# Side-chain replacements in a minibinder against an F420-dependent oxidoreductase

A tryptophan on a loop marks this site on the TIGR03667 family PPOX class F420-dependent oxidoreductase from Chloroflexota. It is one of several aromatic residues there, and beside them runs a largely helical stretch that offers a leucine, an arginine and a glutamate.

Target sequence: MPLLHVYDDRCLQCRWRRDSSEGCGGDRGREDENNCMIDFNSKLGRLAKKHIKSEYFIWLTTVDSTGTPQPRPVWFVWEDDSFLMYSQAKAHKLKHIQRNPQVALHFNTEDDLGEERIIIFSGEAKIDEHCPPAEKNRAYMKKYKSGIARLGATPEQFGNEYSVAVRITPTKLRG

Starting minibinder, 65 residues: MTLEEIQAIIKEMFGKPDEERKEIARKYKPELMEFFRENLASAKPTEEGAILFMMEDKLAKYFDE

The two are predicted to dock like this:
């Protein structure tokens, strides 16, 4: 019988699956309960969660149709063990993600207090058609309603403009 | 140009129909691009920095010719 290549919580590389999966190749669809997850209880993981909680933007790198990485800053919230962002429907990053869902996320090397750190995620991005619009996402509005108002928009105007929810599941953390 | 002046331009712009938004964006394009060039590189990951990046993101489609 072929060996199952089960995700292992102690192995950050299970999610990467460079596919030692010659015998097990198809377990990518396995649910979170079996996935090798980033250890957010490690020293680096706890530091990352601190910055996830405190920072107002993160750098998202997508890969365009020529294979070129394209970094840009994005607003985000953390929910359901993932990053959630809202995008304009015609944004280039959506086309990139639909062709290649592999992305990187990184925080600024200097935080809001001027302290330097390196926190980099690899992740898999997908459009989440089941998310509520931004103006009905309570965590998002708690974080960004002030900024939305300073842009001269109502929550509804913002949600109509940034109408596409993108969910990014982190697969590796390094720093 | 100050952050308050940029915010006022964005507020005026998004109170108008899309063709007028394009005209306003074209009118202020040199000043807006210089402001973002000067201020985005040093933006901290605070609410203020996030607002700067979102302002640039909202304007980007109006700078395409």
């Amino acid at each position: 019988m072929p060996l199952l290549h089960v995700y292992d919580d102690r192995c950050l590389q299970c999610r990467w699956r460079r596919d030692s999966s010659e015998g097990c190749g198809g377990d990518r669809g396995r649910e979170d309960e079996n996935n090798c997850m980033i250890d957010f209880n490690s020293k680096l993981g706890r530091l990352a969660k601190k910055h996830i909680k405190s920072e107002y933007f993160i750098w998202l790198t997508t890969v365009d149709s020529t294979g070129t990485p394209q970094p840009r800053p994005v607003w985000f919230v953390w929910e359901d063990d993932s990053f959630l962002m809202y995008s304009q429907a015609k944004a280039h990053k959506l086309k990139h993600i639909q062709r290649n869902p592999q992305v990187a996320l990184h925080f600024n090397t200097e935080d809001d207090l001027g302290e330097e750190r390196i926190i980099i995620f690899s992740g898999e991005a997908k459009i989440d058609e089941h998310c509520p619009p931004a103006e009905k996402n309570r965590a998002y509005m708690k974080k960004y309603k002030s900024g939305i108002a300073r842009l001269g928009a109502t929550p509804e105007q913002f949600g109509n403009e940034y109408s596409v929810a993108v969910r990014i599941t982190p697969t590796k953390l390094r720093g | 140009m100050t952050l308050e002046e940029i915010q006022a331009i964005i507020k005026e712009m998004f109170g108008k129909p899309d063709e007028e938004r394009k005209e306003i964006a074209r009118k202020y394009k040199p000043e807006l691009m210089e402001f973002f060039r000067e201020n985005l590189a040093s933006a901290k990951p605070t609410e203020e920095g996030a607002i700067l990046f979102m302002m640039e993101d909202k304007l980007a489609k109006y700078f395409d010719e």

At the start, the binder works mainly through helix 3. Its A50 and M54 lie against that tryptophan, target W75, while its F53 meets target F57, W59 and P73. Binder E47 and E48 reach the target helix that carries S146 and R150, and binder P45, in the loop before helix 3, rests on target E55 and F57.

All structures and outcomes here come from computational prediction, with nothing measured. Each step makes one or two replacements in the baseline, the best design so far, and is compared with it.

## Step 1: T46->S

With T46->S in the binder's loop, predicted binding is weaker. Threonine rests against target D112, whereas serine only grazes D112 and Y56. Serine keeps the hydroxyl but lacks the methyl group, which may supply useful packing or help hold the loop in shape. The starting design remains the baseline.

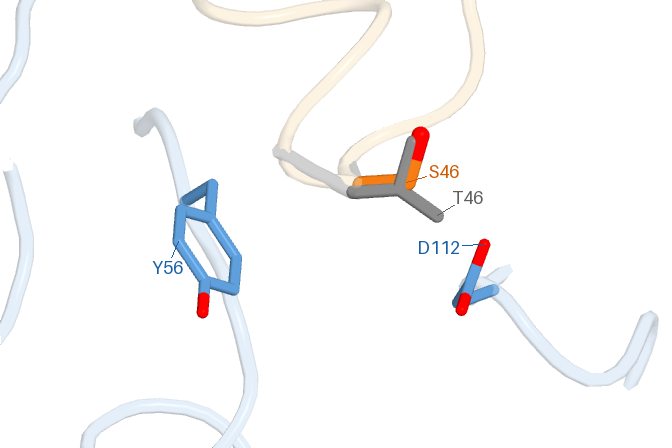
T46->S beside target Y56 and D112, with the old side chain in gray, the new one in orange and target residues in blue. Only one of the repeated predictions is pictured each time, with dashes for its possible hydrogen bonds; the description keeps to bonds found in a majority of the models.

## Step 2: I10->V

The replacement I10->V in helix 1 leaves computed binding about the same. Both side chains make only glancing contact with target L151, so the shorter one appears to have little to lose. Isoleucine stays.

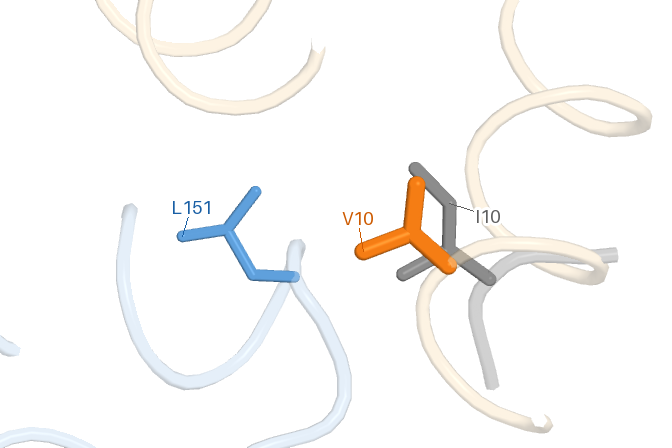
I10->V next to target L151.

## Step 3: E47->V and M54->V

Predicted affinity falls sharply when E47->V and M54->V are made together in helix 3. In the baseline, binder E47 lies on target Y56 and hydrogen-bonds to S146 and the backbone of G147. Binder M54 fits among target W75, L151, F158 and Y162.

The variant cannot be placed reliably on the target, so its contacts are unknown. A valine side chain has neither glutamate's hydrogen-bonding groups nor methionine's reach, and either loss could be responsible. Both replacements are dropped.

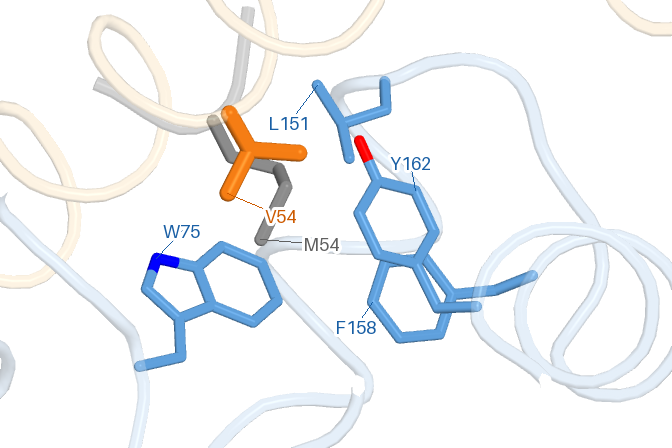
M54->V among target W75, L151, F158 and Y162.

## Step 4: K11->M and P45->N

The pair K11->M, in helix 1, and P45->N, in the loop, comes out far behind in the prediction. Binder K11 only brushes target G152. Binder P45 is much more involved, touching target E55, F57, D111 and D112 and sharing a main-chain hydrogen bond with Y56.

No dependable bound arrangement emerges for the variant. The proline's contacts make its loss the likelier cause, although this step cannot separate the two replacements. The baseline is unchanged.

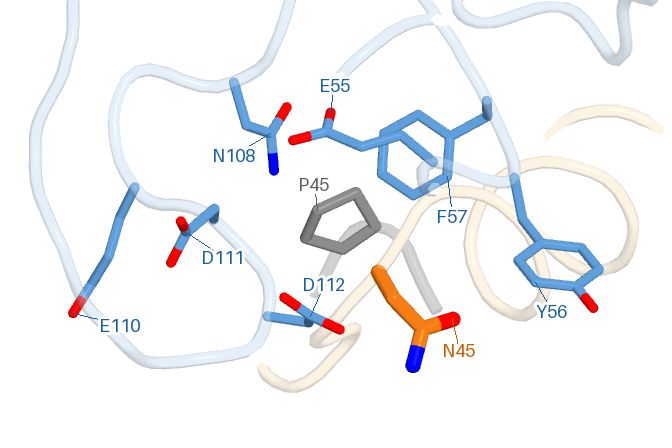
P45->N, with the variant laid onto the earlier design's pose, near target E55, Y56, F57, D111 and D112.

## Step 5: F14->W and G15->E

Computed binding goes up with F14->W and G15->E, neighbors in helix 1. The phenylalanine hardly reaches target E161, and the glycine has no lasting contact. Tryptophan spreads over target A153, Q157, F158 and E161 and hydrogen-bonds to the backbone of L151, while the new glutamate hydrogen-bonds to target Q157. Binder K58 meanwhile loses its packing against target L151 and Y162.

The larger ring plausibly draws helix 1 into the interface, but the gain belongs to the pair. Both replacements enter the baseline.

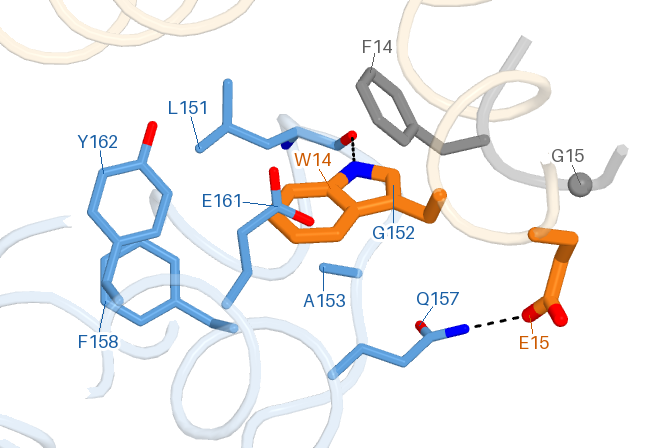
F14->W and G15->E with target L151, A153, Q157, F158 and E161.

## Step 6: P45->N

Made alone, P45->N gives weaker predicted binding. Asparagine stays against target E55 and hydrogen-bonds to it and to the backbone of Y56, but it gives up proline's packing on target F57, D111 and D112. The bond from binder E15 to target Q157 also disappears. Polar contacts seem a poor exchange for a ring that both covers an aromatic surface and stiffens the loop. Proline is retained.

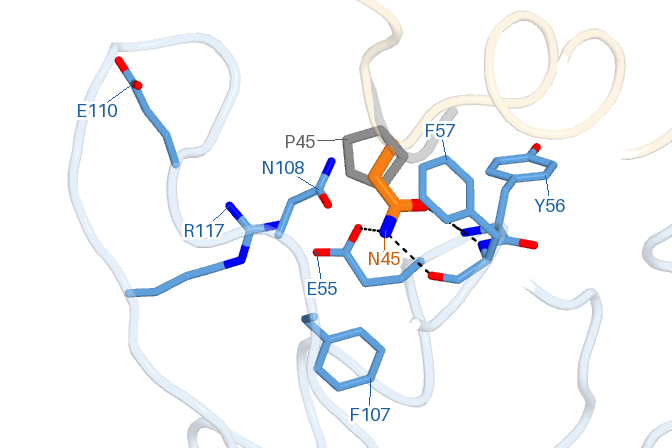
P45->N near target E55, Y56, F57, N108 and E110.

## Step 7: I51->V

Predicted affinity rises with I51->V in helix 3. Valine touches the same target residues as isoleucine, G147 and R150, and the difference appears a turn away, where binder E47 now settles against target S146 and G147. Because glycine has no side chain, a partner helix can come very close to it, and the smaller valine may allow that approach. V51 is carried forward.

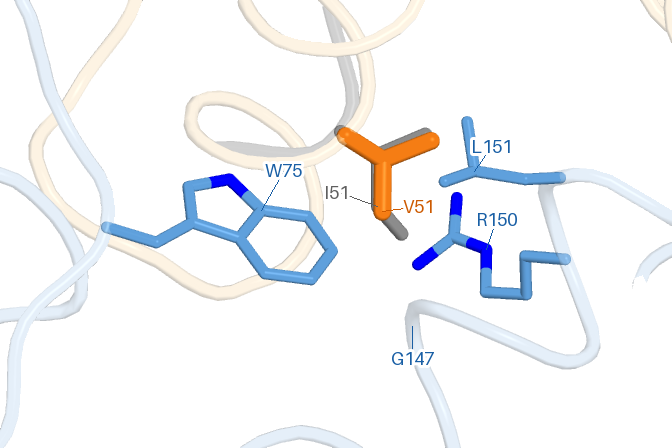
I51->V with target W75, G147, R150 and L151.

## Step 8: Q7->I and K61->E

Combining Q7->I in helix 1 with K61->E in helix 3 sends computed binding down. Isoleucine cannot repeat glutamine's hydrogen bond to the backbone of target R150 and only skims that residue. At binder position 61, a faint contact with target Q88 gives way to a salt bridge with target K90.

Binder W14 gains contact with target G152, but binder E47 loses its packing on target S146 and G147, and binder V51 its packing on R150. These losses along the target helix apparently outweigh the gains, and neither replacement is kept.

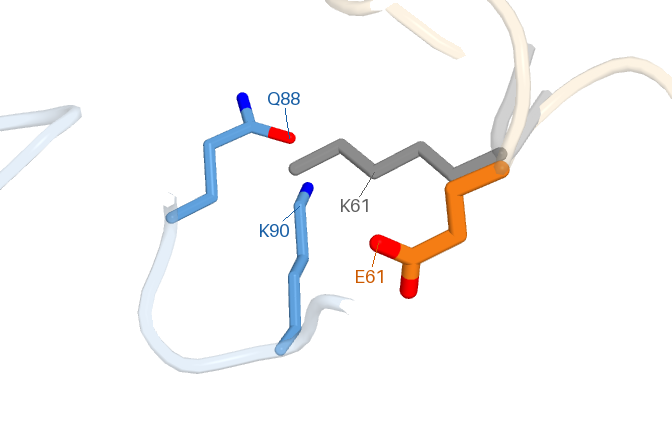
K61->E beside target Q88 and K90.

## Step 9: P45->S and F53->Y

The variant with P45->S and F53->Y comes out behind in the prediction. In the loop, serine hydrogen-bonds to target E55 but lacks proline's packing on E55 and F57 and its main-chain bond to Y56. In helix 3, tyrosine meets target F57, W59 and P73 just as phenylalanine does, and binder D57 gains a salt bridge to target K93. The contacts point toward the loop, though a cost from the tyrosine hydroxyl cannot be excluded. The baseline stands.

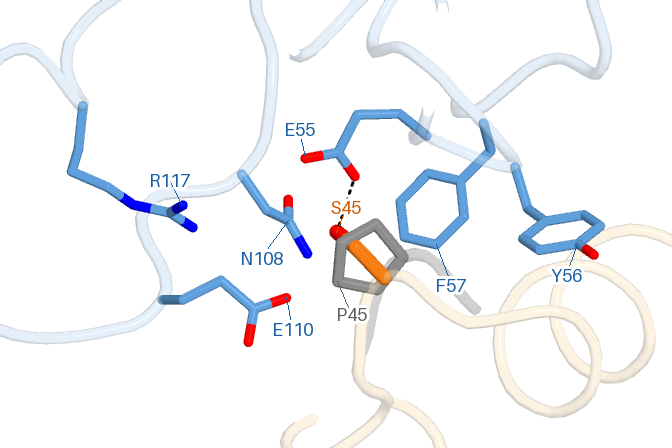
P45->S near target E55, Y56 and F57.

## Step 10: W14->Q

Predicted binding is weaker after W14->Q. Tryptophan's broad packing and its bond to the target backbone shrink to light touches on target L151, G152, A153 and Q157. Nearby, binder K11 leaves target G152, binder E15 loses its bond to target Q157, and binder R21 loses a salt bridge to target E161.

Binder K58 returns to target L151 and Y162, without making up the difference. A ring at position 14 seems to support the surrounding contacts as well as its own, and the baseline keeps tryptophan.

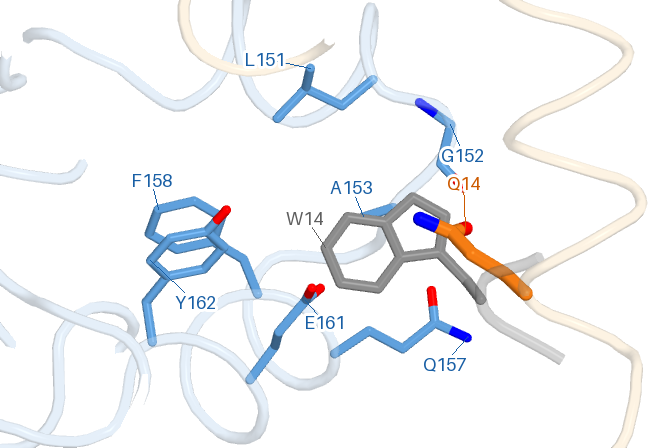
W14->Q with target L151, G152, A153, Q157, F158 and E161.

## Step 11: W14->Y and K58->F

Together, W14->Y in helix 1 and K58->F in helix 3 come out ahead in the prediction. Tyrosine still covers target A153, Q157 and E161, though without tryptophan's contact with F158 or its bond to L151. At binder position 58, lysine's salt bridge to target E161 is exchanged for phenylalanine's packing on that residue, and the binder backbone there hydrogen-bonds to target Y162. Target R150 also gains packing from binder Q7 and a salt bridge from binder E47.

Aromatic rings may suit the nonpolar stem of target E161, but each replacement's share is unknown. Both join the baseline.

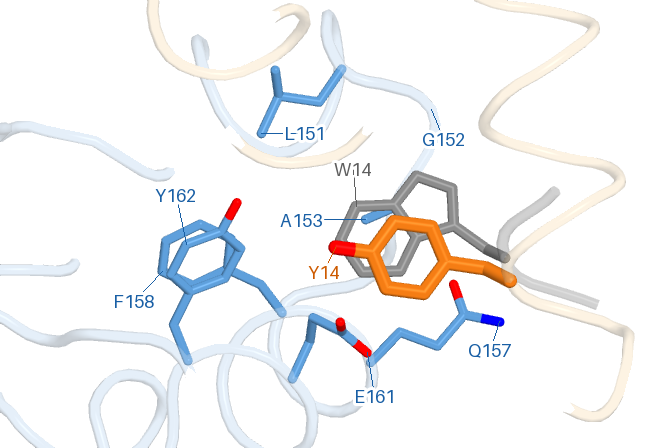
W14->Y with target L151, A153, Q157, F158 and E161.

## Step 12: P45->Y and F58->N

Computed binding goes down steeply with P45->Y and F58->N. The loop's tyrosine lies against target F57, N108 and E110, without proline's hold on E55 and Y56. Asparagine at binder position 58 preserves the backbone bond to target Y162 but no longer covers E161.

Binder E47 also loses its packing on target S146 and G147, and new contacts from binder I10 to target L151 and from binder A50 to target F57 do not compensate. Disturbing two separate patches may explain the size of the drop. The pair is discarded.

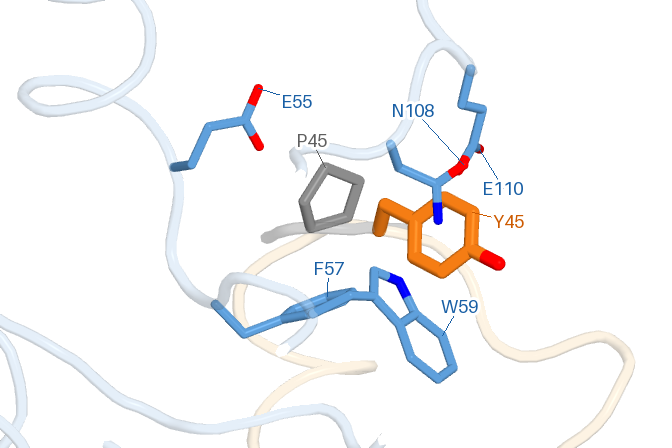
P45->Y among target E55, F57, W59, N108 and E110.

## Step 13: D57->T

Predicted affinity holds roughly steady with D57->T in helix 3. Aspartate forms a salt bridge with target R72 and a hydrogen bond with Y162, whereas threonine only brushes target Q88 and Y162. Binder A50 picks up contact with target F57. The aspartate's bonds may bring little net benefit, since charged groups must shed water to pair. The baseline keeps D57.

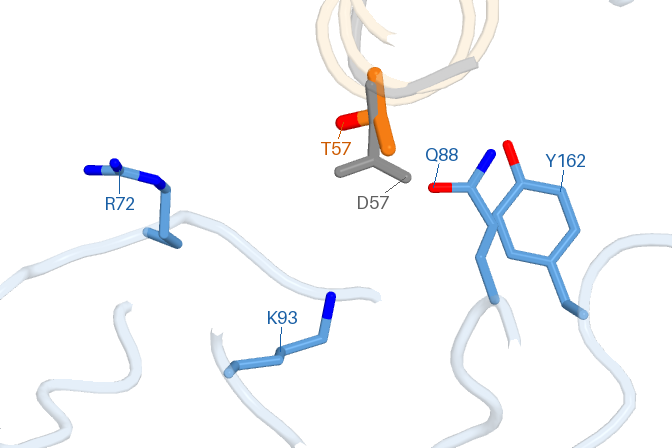
D57->T with target R72, Q88, K93 and Y162.

## Step 14: R21->I and A50->I

With R21->I in helix 2 and A50->I in helix 3, predicted binding is much weaker. Position 21 loses its salt bridge to target E161 and finds no stable partner. At position 50, isoleucine adds target F57 and P73 to alanine's contacts with Y56 and W75, but the backbone hydrogen bond to W75 is gone.

Binder P45 also parts from target E55 and Y56, and binder E47 loses its bond to target S146. This suggests that the bulkier side chain wedges the surfaces apart, although the missing salt bridge may contribute. Neither replacement is adopted.

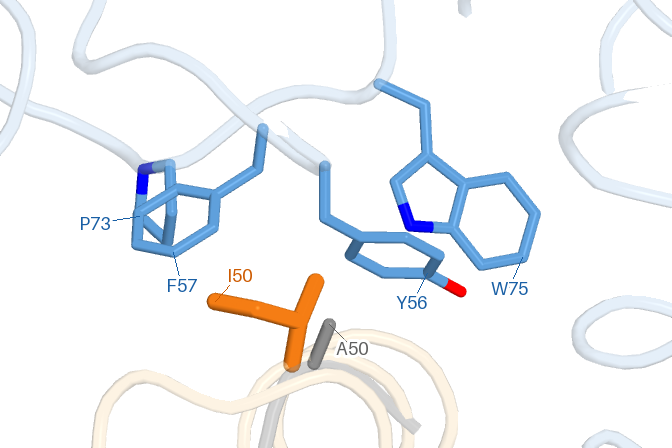
A50->I, with the old binder laid onto the new pose, among target Y56, F57, P73 and W75.

## Step 15: Y14->K and R21->V

Predicted affinity falls a long way with Y14->K and R21->V. Lysine lies along target G152 and A153, leaving Q157 and E161, which the tyrosine covers. Valine cannot replace arginine's salt bridge to target E161, and binder K11 slips off target G152. Both replacements withdraw a partner from target E161, which may be why the pair costs so much. Y14 and R21 remain in the baseline.

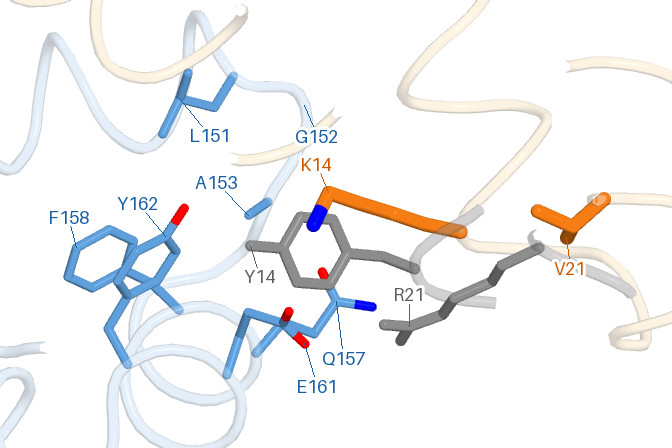
Y14->K and R21->V with target G152, A153, Q157 and E161.

## Step 16: I10->F and V51->M

The combination of I10->F and V51->M comes out behind in the prediction. Phenylalanine, like isoleucine, scarcely reaches target L151. Methionine keeps valine's contact with target R150 but trades G147 for L151. Binder A50 gains target F57, while binder E47 loses its packing on target S146 and G147 and its salt bridge to R150. As in step 7, a small residue at position 51 seems to let E47 sit closer, though methionine is not tested alone. The baseline carries on unchanged.

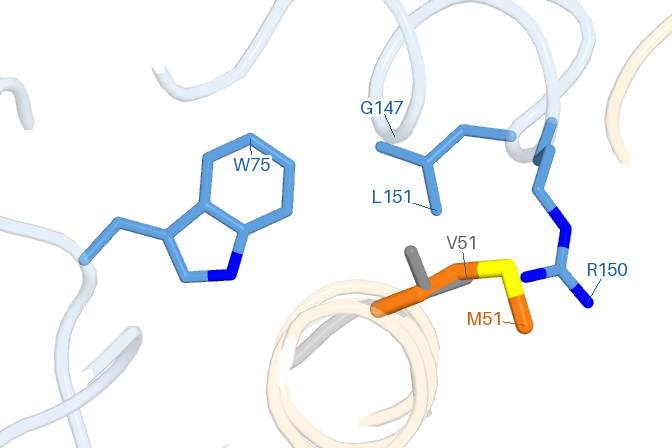
V51->M with target W75, G147, R150 and L151.

## Step 17: E15->S and A50->I

Computed binding goes far down with E15->S and A50->I. Serine only grazes target Q157, to which glutamate hydrogen-bonds. Isoleucine repeats the pattern of step 14: it touches target Y56, F57, P73 and W75, but the backbone bond to W75 is lost, along with binder P45's hold on target E55 and Y56 and binder E47's bond to target S146. The same damage with a different companion makes A50->I the probable cause. Both replacements are set aside.

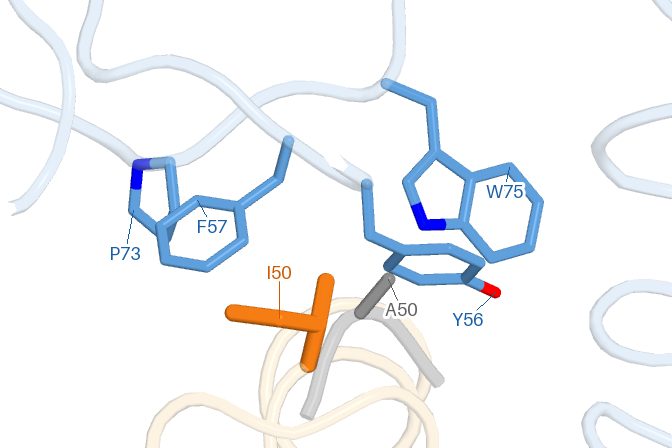
A50->I among target Y56, F57, P73 and W75.

## Step 18: K11->S

The replacement K11->S in helix 1 comes out about level in the prediction. Serine rests on target G152 as lysine does and adds a hydrogen bond to its backbone. That bond brings no clear advantage, perhaps because it merely replaces one with water. Lysine stays.

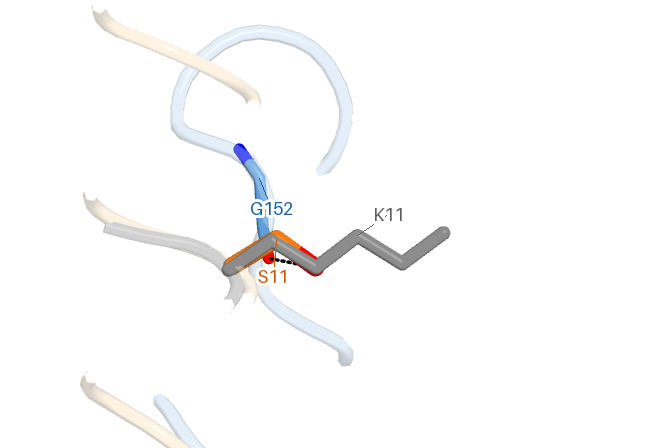
K11->S beside target G152.

## Step 19: E15->T

Predicted binding is essentially unchanged by E15->T. Glutamate's hydrogen bond to target Q157 disappears, and threonine makes no persistent contact with the target. The bond therefore looks dispensable in this baseline, which hints that position 14 supplies most of the gain in step 5. E15 is retained.

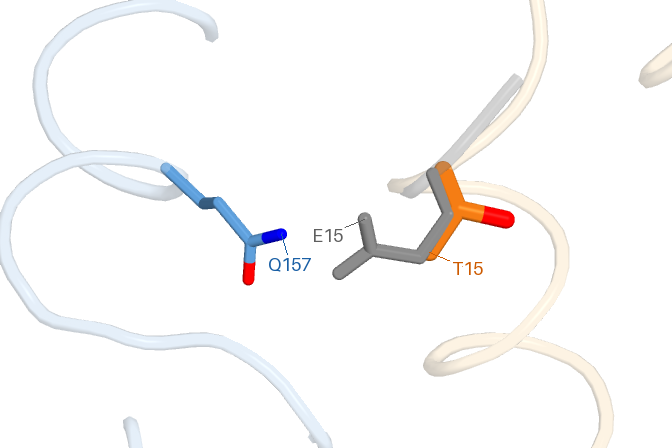
E15->T beside target Q157.

## The resulting design: F14->Y, G15->E, I51->V and K58->F

The best design is the baseline set in step 11. Its predicted binding is much stronger than that of the starting design, and its interface is modelled with confidence.

Final sequence: MTLEEIQAIIKEMYEKPDEERKEIARKYKPELMEFFRENLASAKPTEEGAVLFMMEDFLAKYFDE

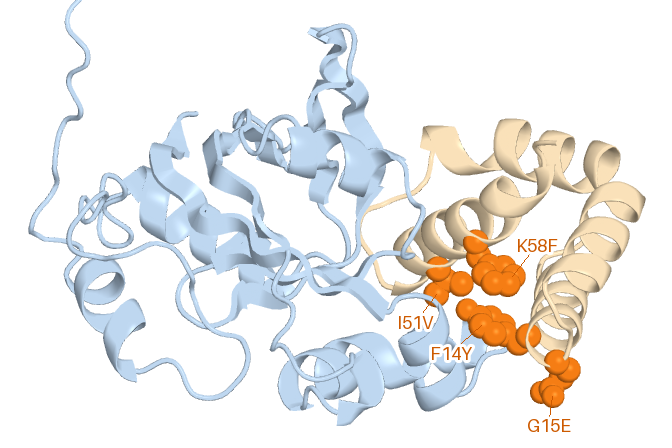
The whole final complex, with the target in pale blue, the binder in pale orange and the side chains that differ from the start as orange spheres.

## What this target wants from a binder

The predictions favor a close fit against the aromatic surface around target W75. Binder position 50 appears to need a small residue such as alanine, and position 51, facing target G147, does better with valine than with isoleucine. Binder F53 and M54 supply hydrophobic packing, and E47 and E48 pair with target R150, although none of these is tested alone. In the loop, proline is favored at position 45, where it lies on target E55 and F57 and bonds to the backbone of Y56. Every variant without it has weaker predicted binding.

Around target A153, Q157 and E161, the predictions favor an aromatic ring at binder position 14, with the best result from tyrosine combined with phenylalanine at 58. Binder Q7 and R21 make polar contacts that seem worth preserving, though the evidence comes only from paired replacements. Binder positions 10, 11, 15 and 57 each accept a substitute with little computed effect.

The changes to avoid are added bulk at binder positions 50 and 51, loss of the loop proline, a flexible polar side chain at 14, and valines at both 47 and 54. An added salt bridge or hydrogen bond is no assurance of higher predicted affinity, especially when close packing is lost with it.